Target, a bacterial phosphoglycolate phosphatase: MYNTYIFDLDGTLLDTITDLAASCNYALRTHGMPEHSVDDVRRFVGNGVRKLMERAIPHGAENPDFEATFATFREHYMHHSLDTTQPYPGIPEVLAELKARGCRLAVVSNKMMAATVELCRHFFPDTIEVAIGEHEAEGIRKKPAPDTVFAALRELGVEKDRAVYVGDSDVDVQTAANSGLPCISVLWGFRDRDFLIQHGAKTFISAPSELLL

Starting nanobody, numbered sequentially along the chain: EVQLVESGGGLVQPGGSLRLSCAASGFTFDDSAMSWVRQAPGKGLEWIGRIEFSGSTDYNPSLKSLVTISRDNSKNTLYLQMNSLRAEDTATYYCAKISEYSVRRSSDLGALDYWGQGTTVTVSS

The predicted pose of the binder on its target:
């Protein structure tokens, strides 16, 4: 039985897509570029915010306005990440129960470090202990590299032998594999069951309460 | 090397106001959450409040009406504005950095990994 839970954030604990899409489209509009649907942005999320904007901006990183547009996105999102973002139904209750059982809880994300910690402090201050976002400038490689998972385990002071990874995407399946952790794939997030199966997912849950079984 | 240097302390009369500053260096201030903590003579440490990179604040409820925390990321400087000061606000005031990865409730002083030397505020007639 697991005593340590490493969670993805976007699409797993928090429904962030509306705020991410709003900031993406704000940046695109500000720089005279075509906007995207929420569904498009959902497909762009998972590999960090730079990659999200590479996918969203015409010609990607080759666009001469890429860095300015990306800077606009980062600035906007840092002030708007709480506009509509909420935990998925059942998440706060499950985290509280896991904590009451003595489980150790952490978040790892490819989202900007500052946004990751601020969201977790806002929504989960009594349950989540450690959150690690994108931090490559400090030598911690982003998911699917295992670096953020190992950093989270180190910060918790726990061994990985009873830890489990919980996420909603192919990046999470790969991260768990690269970390040597079992992976629970959630079906309420950004990717459907068929997509997850194609990317090696084996264990699925349809509701947060199933983490307690 | 992380350094936090508080300044602006001194003697102030009851009912007065004071603004403390904390100059930060040796880390990426723009991405860091910061805290103020105080220690009255002969008393334990008391958490005052936190400020996120975004400017979002959270305060000790017993001090909320007294204090305002702000930051200037272009100057790597944290501020504590105190108003309507009372003799009981006499203390050493510390600037502190919140541990990079900790997301625990801010009143948990164990989440603070670097502290300044402190600046002393004396509220007296």
């Amino acid at each position: 039985m697991y005593n340590t839970y490493i969670f993805d954030l976007d699409g797993t604990l928090l429904d962030t897509i509306t705020d991410l899409a709003a900031s993406c489209n704000y940046a695109l509009r500000t720089h005279g570029m075509p906007e995207h649907s929420v569904d498009d942005v959902r497909r762009f999320v998972g590999n960090g915010v730079r990659k999200l904007m590479e996918r969203a901006i015409p010609h990607g990183a080759e666009n001469p306005d890429f860095e300015a547009t990306f800077a606009t996105f980062r600035e906007h999102y840092m002030h708007h990440s709480l506009d509509t973002t909420q935990p998925y139904p059942g998440i706060p209750e499950v985290l509280a129960e896991l904590k009451a059982r003595g489980c150790r809880l952490a978040v790892v994300s490819n989202k900007m470090m500052a946004a990751t910690v601020e969201l977790c402090r806002h929504f989960f201050p009594d349950t989540i202990e450690v959150a690690i976002g994108e931090h490559e400038a400090e030598g911690i490689r982003k998911k699917p590299a295992p670096d953020t998972v190992f950093a989270a385990l180190r910060e918790l002071g726990v061994e990985k032998d009873r830890a489990v990874y919980v996420g909603d995407s192919d990046v999470d399946v790969q991260t768990a594999a690269n970390s040597g952790l079992p992976c629970i794939s959630v079906l309420w997030g950004f990717r459907d069951r068929d997509f997850l199966i194609q990317h090696g997912a084996k264990t699925f849950i349809s509701a947060p309460s199933e983490l307690l079984l | 090397e992380v350094q936090l240097v508080e300044s602006g302390g001194g003697l102030v009369q009851p009912g007065g106001s004071l603004r403390l500053s904390c100059a930060a260096s040796g880390f990426t201030f723009d991405d860091s959450a910061m805290s103020w903590v105080r220690q009255a003579p002969g008393k334990g440490l008391e958490w005052i409040g936190r400020i996120e990179f975004s400017g979002s604040t959270d305060y000790n409820p017993s001090l909320k009406s007294l204090v305002t925390i702000s930051r200037d990321n272009s100057k790597n400087t944290l501020y504590l504005q105190m108003n309507s000061l009372r003799a009981e606000d006499t203390a050493t005031y510390y600037c502190a950095k919140i541990s990079e990865y900790s997301v625990r409730r801010s009143s948990d002083l164990g989440a603070l990994d670097y502290w300044g030397q402190g600046t002393t505020v004396t509220v007296s007639s």

Every structure and binding effect described here is predicted by computation, not measured.

## Design 1: position 56

The p.Ser56Asn mutation replaces a serine in the binder's CDR2 that hydrogen-bonds to Glu118, on a target helix. It is computed to be favorable and enters the parent sequence, the best design so far. Asn56 keeps the bond, and binder Glu52 now lies near the like-charged Glu118. The longer amide may reach the carboxylate more comfortably.

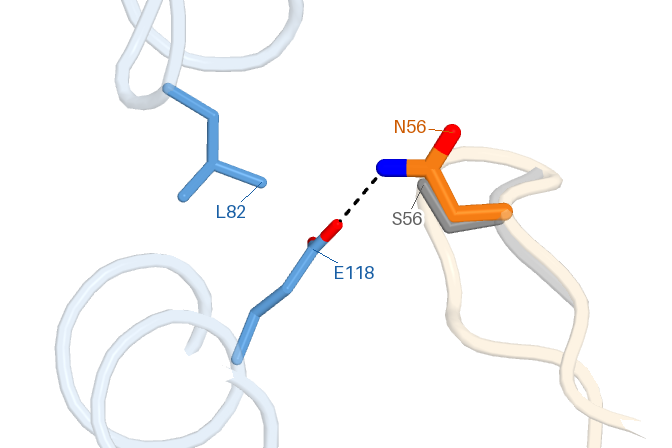
The p.Ser56Asn site with target Leu82 and Glu118, showing the old side chain in gray, the new in orange and target residues in blue. Throughout, dashed lines are the polar contacts of just the one model drawn; some don't hold up in repeat predictions, and the text doesn't count them.

## Design 2: position 100

In CDR3, p.Glu100Leu removes a glutamate that rests against target His135 and hydrogen-bonds to it. The predicted effect is neutral, so the parent sequence stands. Leu100 touches target Met113 and His135, and this nonpolar contact may offset the lost bond.

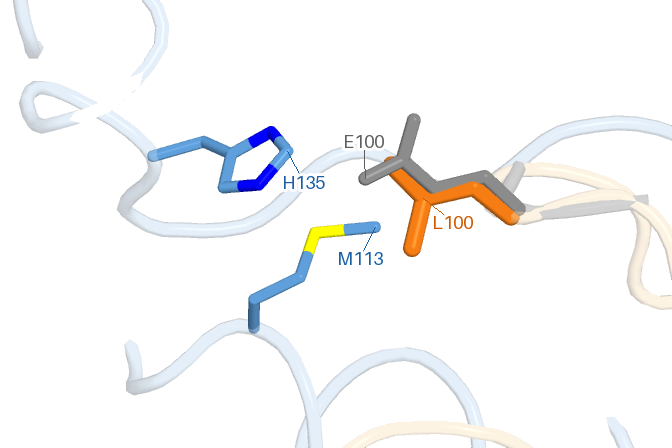
The p.Glu100Leu site with target Met113 and His135.

## Design 3: position 105

Binder Arg105, in CDR3, lies against Pro125 in a target loop, shares a backbone hydrogen bond with it and forms a salt bridge with neighboring Asp126. With p.Arg105Ser, predicted binding is essentially unchanged, and arginine stays. Ser105 keeps only the backbone bond, which suggests that the salt bridge contributes little.

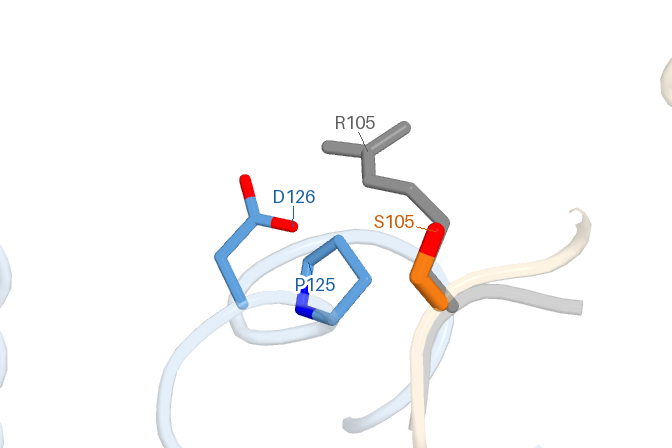
The p.Arg105Ser site with target Pro125 and Asp126.

## Design 4: position 102

The p.Ser102Arg mutation alters a CDR3 serine that makes a backbone hydrogen bond with target Arg121. The result is a predicted loss, and the mutation is dropped. Arg102 keeps that bond and adds a salt bridge to target Glu155, but binder Val103 loses contact with target Val117. The bulky arginine may unseat its neighbor.

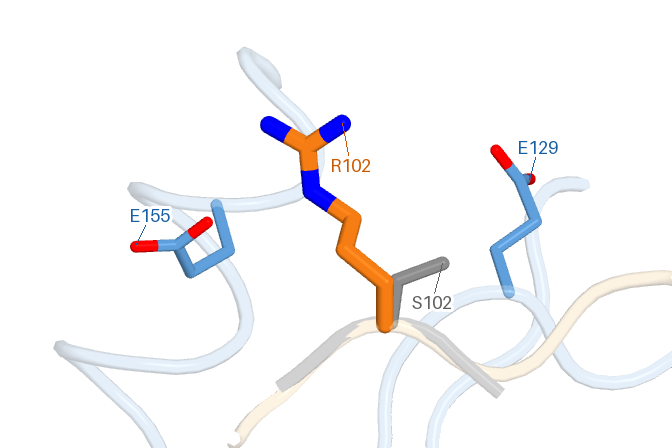
The p.Ser102Arg site with target Glu129 and Glu155.

## Design 5: position 101

Binder Tyr101, in CDR3, nestles among target Met113, Ile132, His135 and Glu155, hydrogen-bonding to His135 and, backbone to backbone, to Ala131. The p.Tyr101Asn mutation is computed to be unfavorable and is not kept. Of these interactions Asn101 retains only the backbone bond, while contacts elsewhere shift. Asparagine is probably too small to replace the ring.

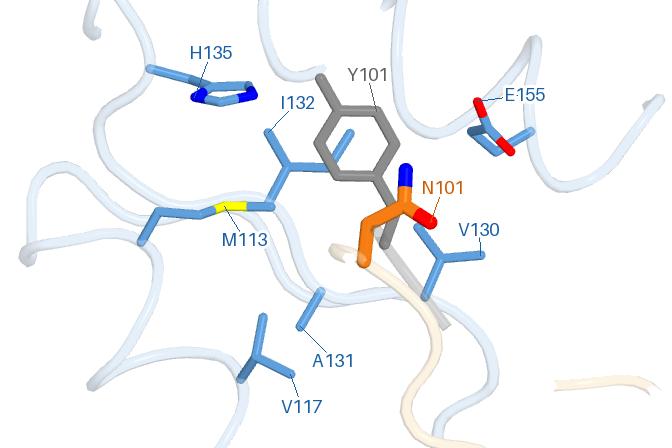
The p.Tyr101Asn site with target residues including Met113, Ala131, Ile132, His135 and Glu155.

## Design 6: position 105

With p.Arg105Leu, a branched hydrophobic residue replaces the arginine that engages target Pro125 and Asp126. A predicted loss follows, leaving the parent sequence unchanged. Leu105 still touches Pro125 but has neither the salt bridge nor the backbone bond, and binder Val103 and Arg104 lose their packing against target Val117 and Glu129, respectively. Since serine manages without the salt bridge, a displaced loop is the likelier cause.

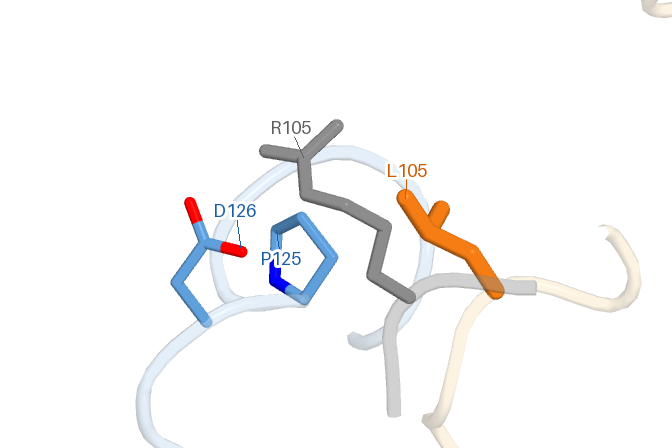
The p.Arg105Leu site with target Pro125 and Asp126.

## Design 7: position 104

The p.Arg104Thr mutation shortens a CDR3 residue that leans on target Glu129. It is computed to be neutral and is not adopted. Thr104 maintains that contact and hydrogen-bonds to the backbone of target Pro125, perhaps compensating for the lost positive charge.

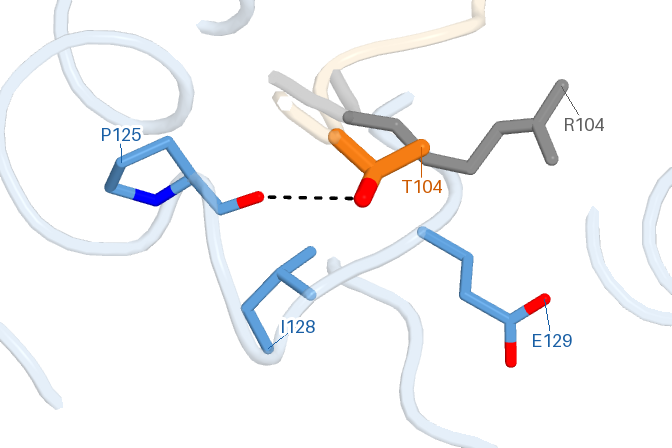
The p.Arg104Thr site with target Pro125, Ile128 and Glu129.

## Design 8: position 53

In CDR2, p.Phe53Met replaces a ring that only grazes target Met78 in the parent sequence. This brings a predicted gain, and the mutation is carried forward. Met53 settles against target Ala114, where a flexible chain may fit the helix surface better than a rigid ring.

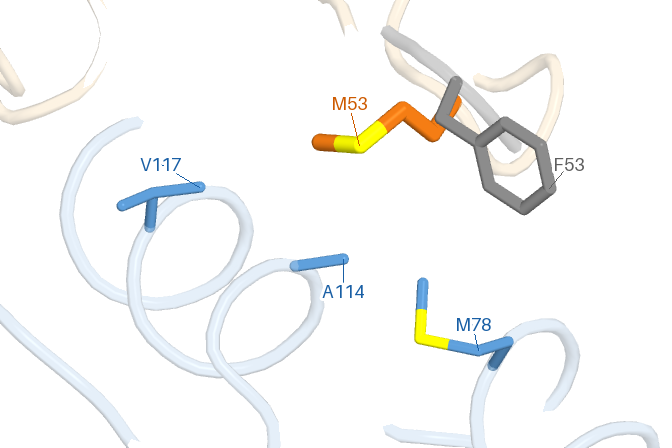
The p.Phe53Met site with target Met78, Ala114 and Val117.

## Design 9: position 104

The p.Arg104Leu mutation puts a nonpolar side chain where the binder's arginine meets target Glu129. The predicted loss is large, and arginine is retained. Leu104 still touches Glu129, so the contacts do not explain the result. Given that threonine is tolerated, this acidic neighborhood may prefer a polar partner.

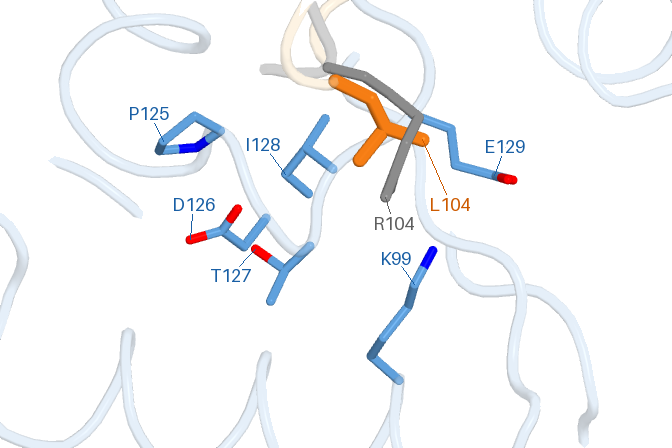
The p.Arg104Leu site with target residues including Pro125, Asp126 and Glu129.

## Design 10: position 105

In p.Arg105Asn, a small amide replaces the arginine that bonds to target Pro125 and Asp126. Computed binding is about level with the parent sequence, which stays. Asn105 preserves the backbone bond to Pro125 and trades the salt bridge for a hydrogen bond to Asp126, again suggesting that backbone pairing matters more than charge.

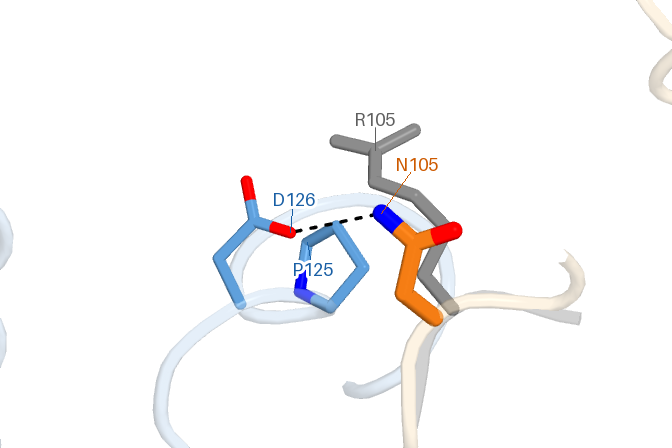
The p.Arg105Asn site with target Pro125 and Asp126.

## Design 11: position 101

The p.Tyr101Lys mutation replaces the tyrosine that contacts target Met113, Ala131, Ile132, His135 and Glu155. It is computed to be strongly unfavorable and is discarded. Lys101 forms a salt bridge with Glu155 but loses the other partners, while binder Glu100 and Val103 release target His135 and Arg121, respectively. A charge pair apparently cannot replace the ring's support for the loop.

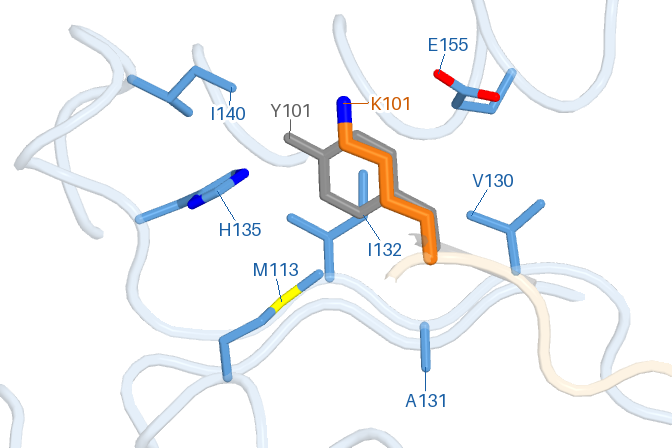
The p.Tyr101Lys site with target residues including Met113, His135 and Glu155.

## Design 12: position 33

In CDR1, p.Ala33Thr enlarges an alanine in marginal contact with target Arg121. A large predicted loss keeps it out of the parent sequence. Thr33 presses against Arg121 and hydrogen-bonds to it, which does not itself explain a loss. The branched side chain might crowd an arginine already engaged by CDR2 and CDR3.

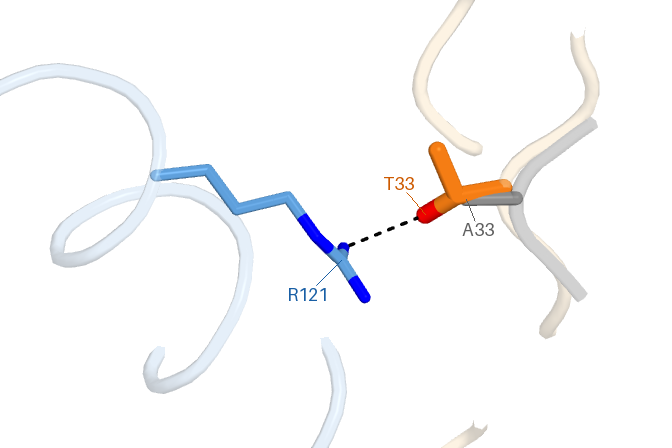
The p.Ala33Thr site with target Arg121.

## Design 13: position 111

The p.Ala111Asp mutation adds a negative charge at a CDR3 position with no persistent target contact. It is computed to be favorable and joins the parent sequence. Asp111 has no lasting contact either, but binder Asn56 now lies against target Glu118. Binder Arg104 also gains a salt bridge to target Glu129, while approaching the target's own like-charged Arg104. The benefit is probably indirect, perhaps through loop conformation.

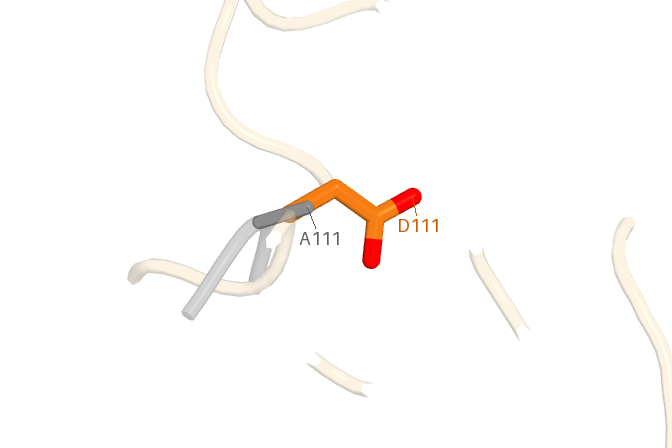
The p.Ala111Asp site, with no target residue near enough to draw.

## Design 14: position 105

With p.Arg105Phe, an aromatic ring replaces the arginine anchored at target Pro125 and Asp126. The design shows a large predicted loss and is set aside. Phe105 leaves both partners for target Arg121, and binder Val103 loses target Val117. As with leucine, a bulky hydrophobic group seems to pull the backbone out of its pairing.

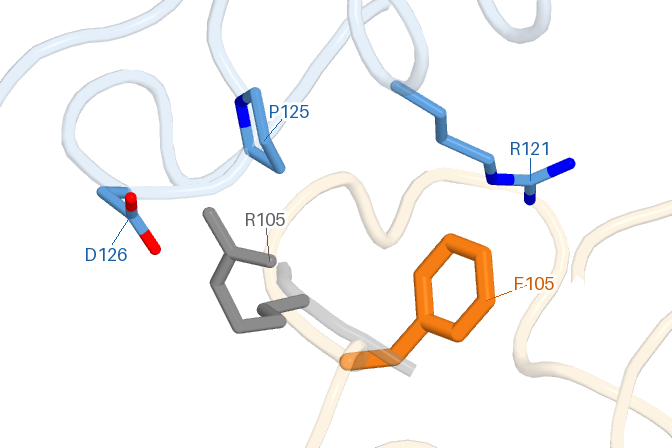
The p.Arg105Phe site with target Arg121, Pro125 and Asp126.

## Design 15: position 101

The p.Tyr101Leu mutation substitutes an aliphatic chain for the ring lying among target Met113, Ile132, His135 and Glu155. It is computed to be markedly unfavorable, so tyrosine remains. Leu101 holds Met113, Glu155 and the backbone bond to target Ala131 but misses Ile132 and His135. Hydrophobicity alone appears insufficient without tyrosine's reach and hydroxyl.

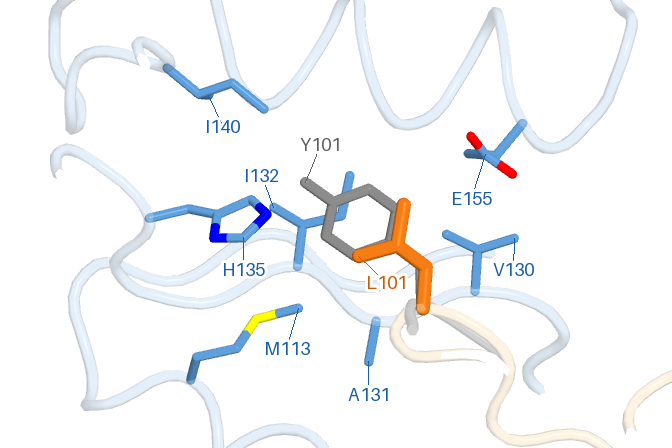
The p.Tyr101Leu site with target residues including Met113, Ile132, His135 and Glu155.

## Design 16: position 54

In CDR2, p.Ser54His replaces a serine hydrogen-bonded to target Glu118. The outcome is a large predicted loss, and serine stays. His54 bonds to Glu118 and the backbone of target Met78 and rests on both residues, but binder Asn56 loses its packing against Glu118. Despite the added contacts, the ring may be too bulky here.

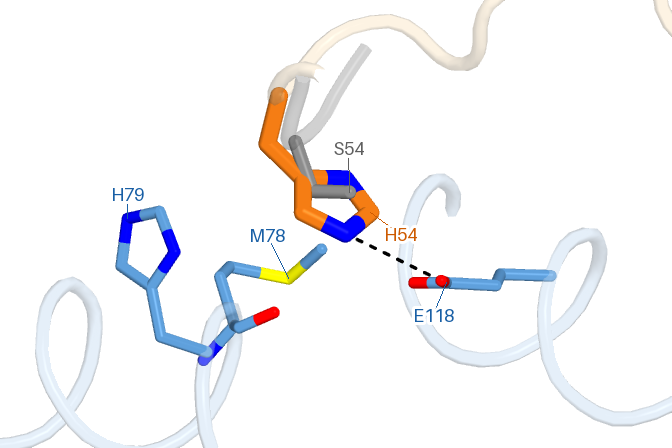
The p.Ser54His site with target Met78, His79 and Glu118.

## Design 17: position 53

The p.Met53Phe mutation restores the original ring in place of the methionine touching target Ala114. The reversal is computed to be unfavorable, and methionine is kept. Phe53 contacts target Met78 as well as Ala114, while binder Asn56 again loses its packing against target Glu118. Reaching Ala114 therefore does not explain methionine's advantage, which may lie in how CDR2 sits overall.

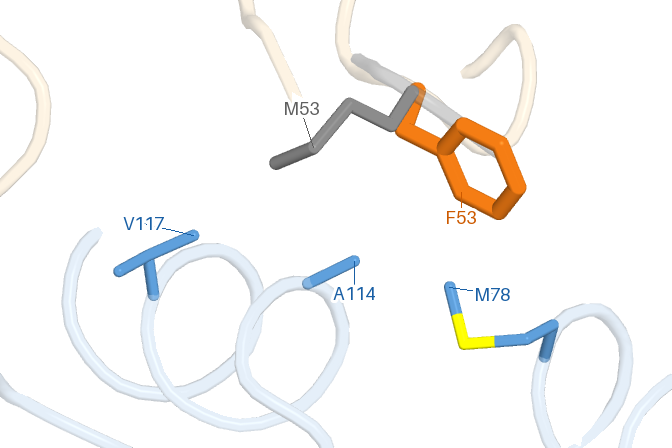
The p.Met53Phe site with target Met78, Ala114 and Val117.

## What the predictions favor

The best design carries p.Phe53Met/p.Ser56Asn/p.Ala111Asp. It shows a large predicted gain over the start, with a confidently modelled interface.

Final sequence: EVQLVESGGGLVQPGGSLRLSCAASGFTFDDSAMSWVRQAPGKGLEWIGRIEMSGNTDYNPSLKSLVTISRDNSKNTLYLQMNSLRAEDTATYYCAKISEYSVRRSSDLGDLDYWGQGTTVTVSS

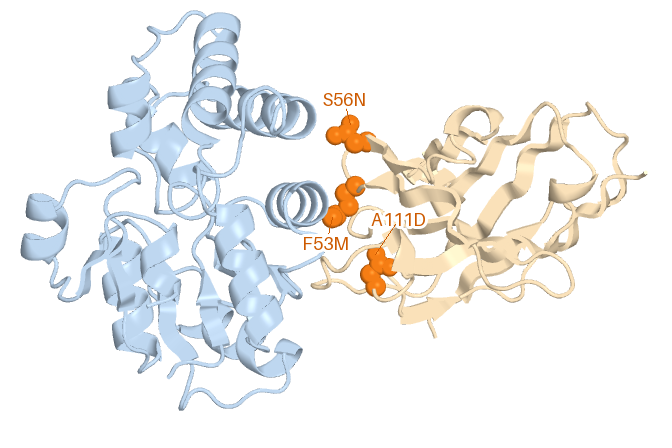
The final complex, with the target in pale blue, the binder in pale orange and the p.Phe53Met/p.Ser56Asn/p.Ala111Asp side chains as orange spheres.

The predictions favor a CDR3 whose backbone pairs with target Ala131, Glu129 and Pro125 through binder positions 101, 103 and 105. Tyrosine is preferred at 101 over every replacement tried, and Val103, never mutated, sits between a target helix and strand. Polar residues suit 104 (arginine or threonine) and 105 (arginine, serine or asparagine). Position 100 accepts glutamate or leucine, and aspartate at 111 appears to help indirectly.

In CDR2, the predictions favor flexible methionine at 53, with compact hydrogen-bonding residues, Ser54 and Asn56, facing target Glu118. Binder Glu52, also untested, supplies a salt bridge to target Arg121.

They disfavor bulky hydrophobic residues at binder positions 104 and 105, and the larger side chains tried at 33, 54 and 102, each of which adds contacts yet weakens predicted binding.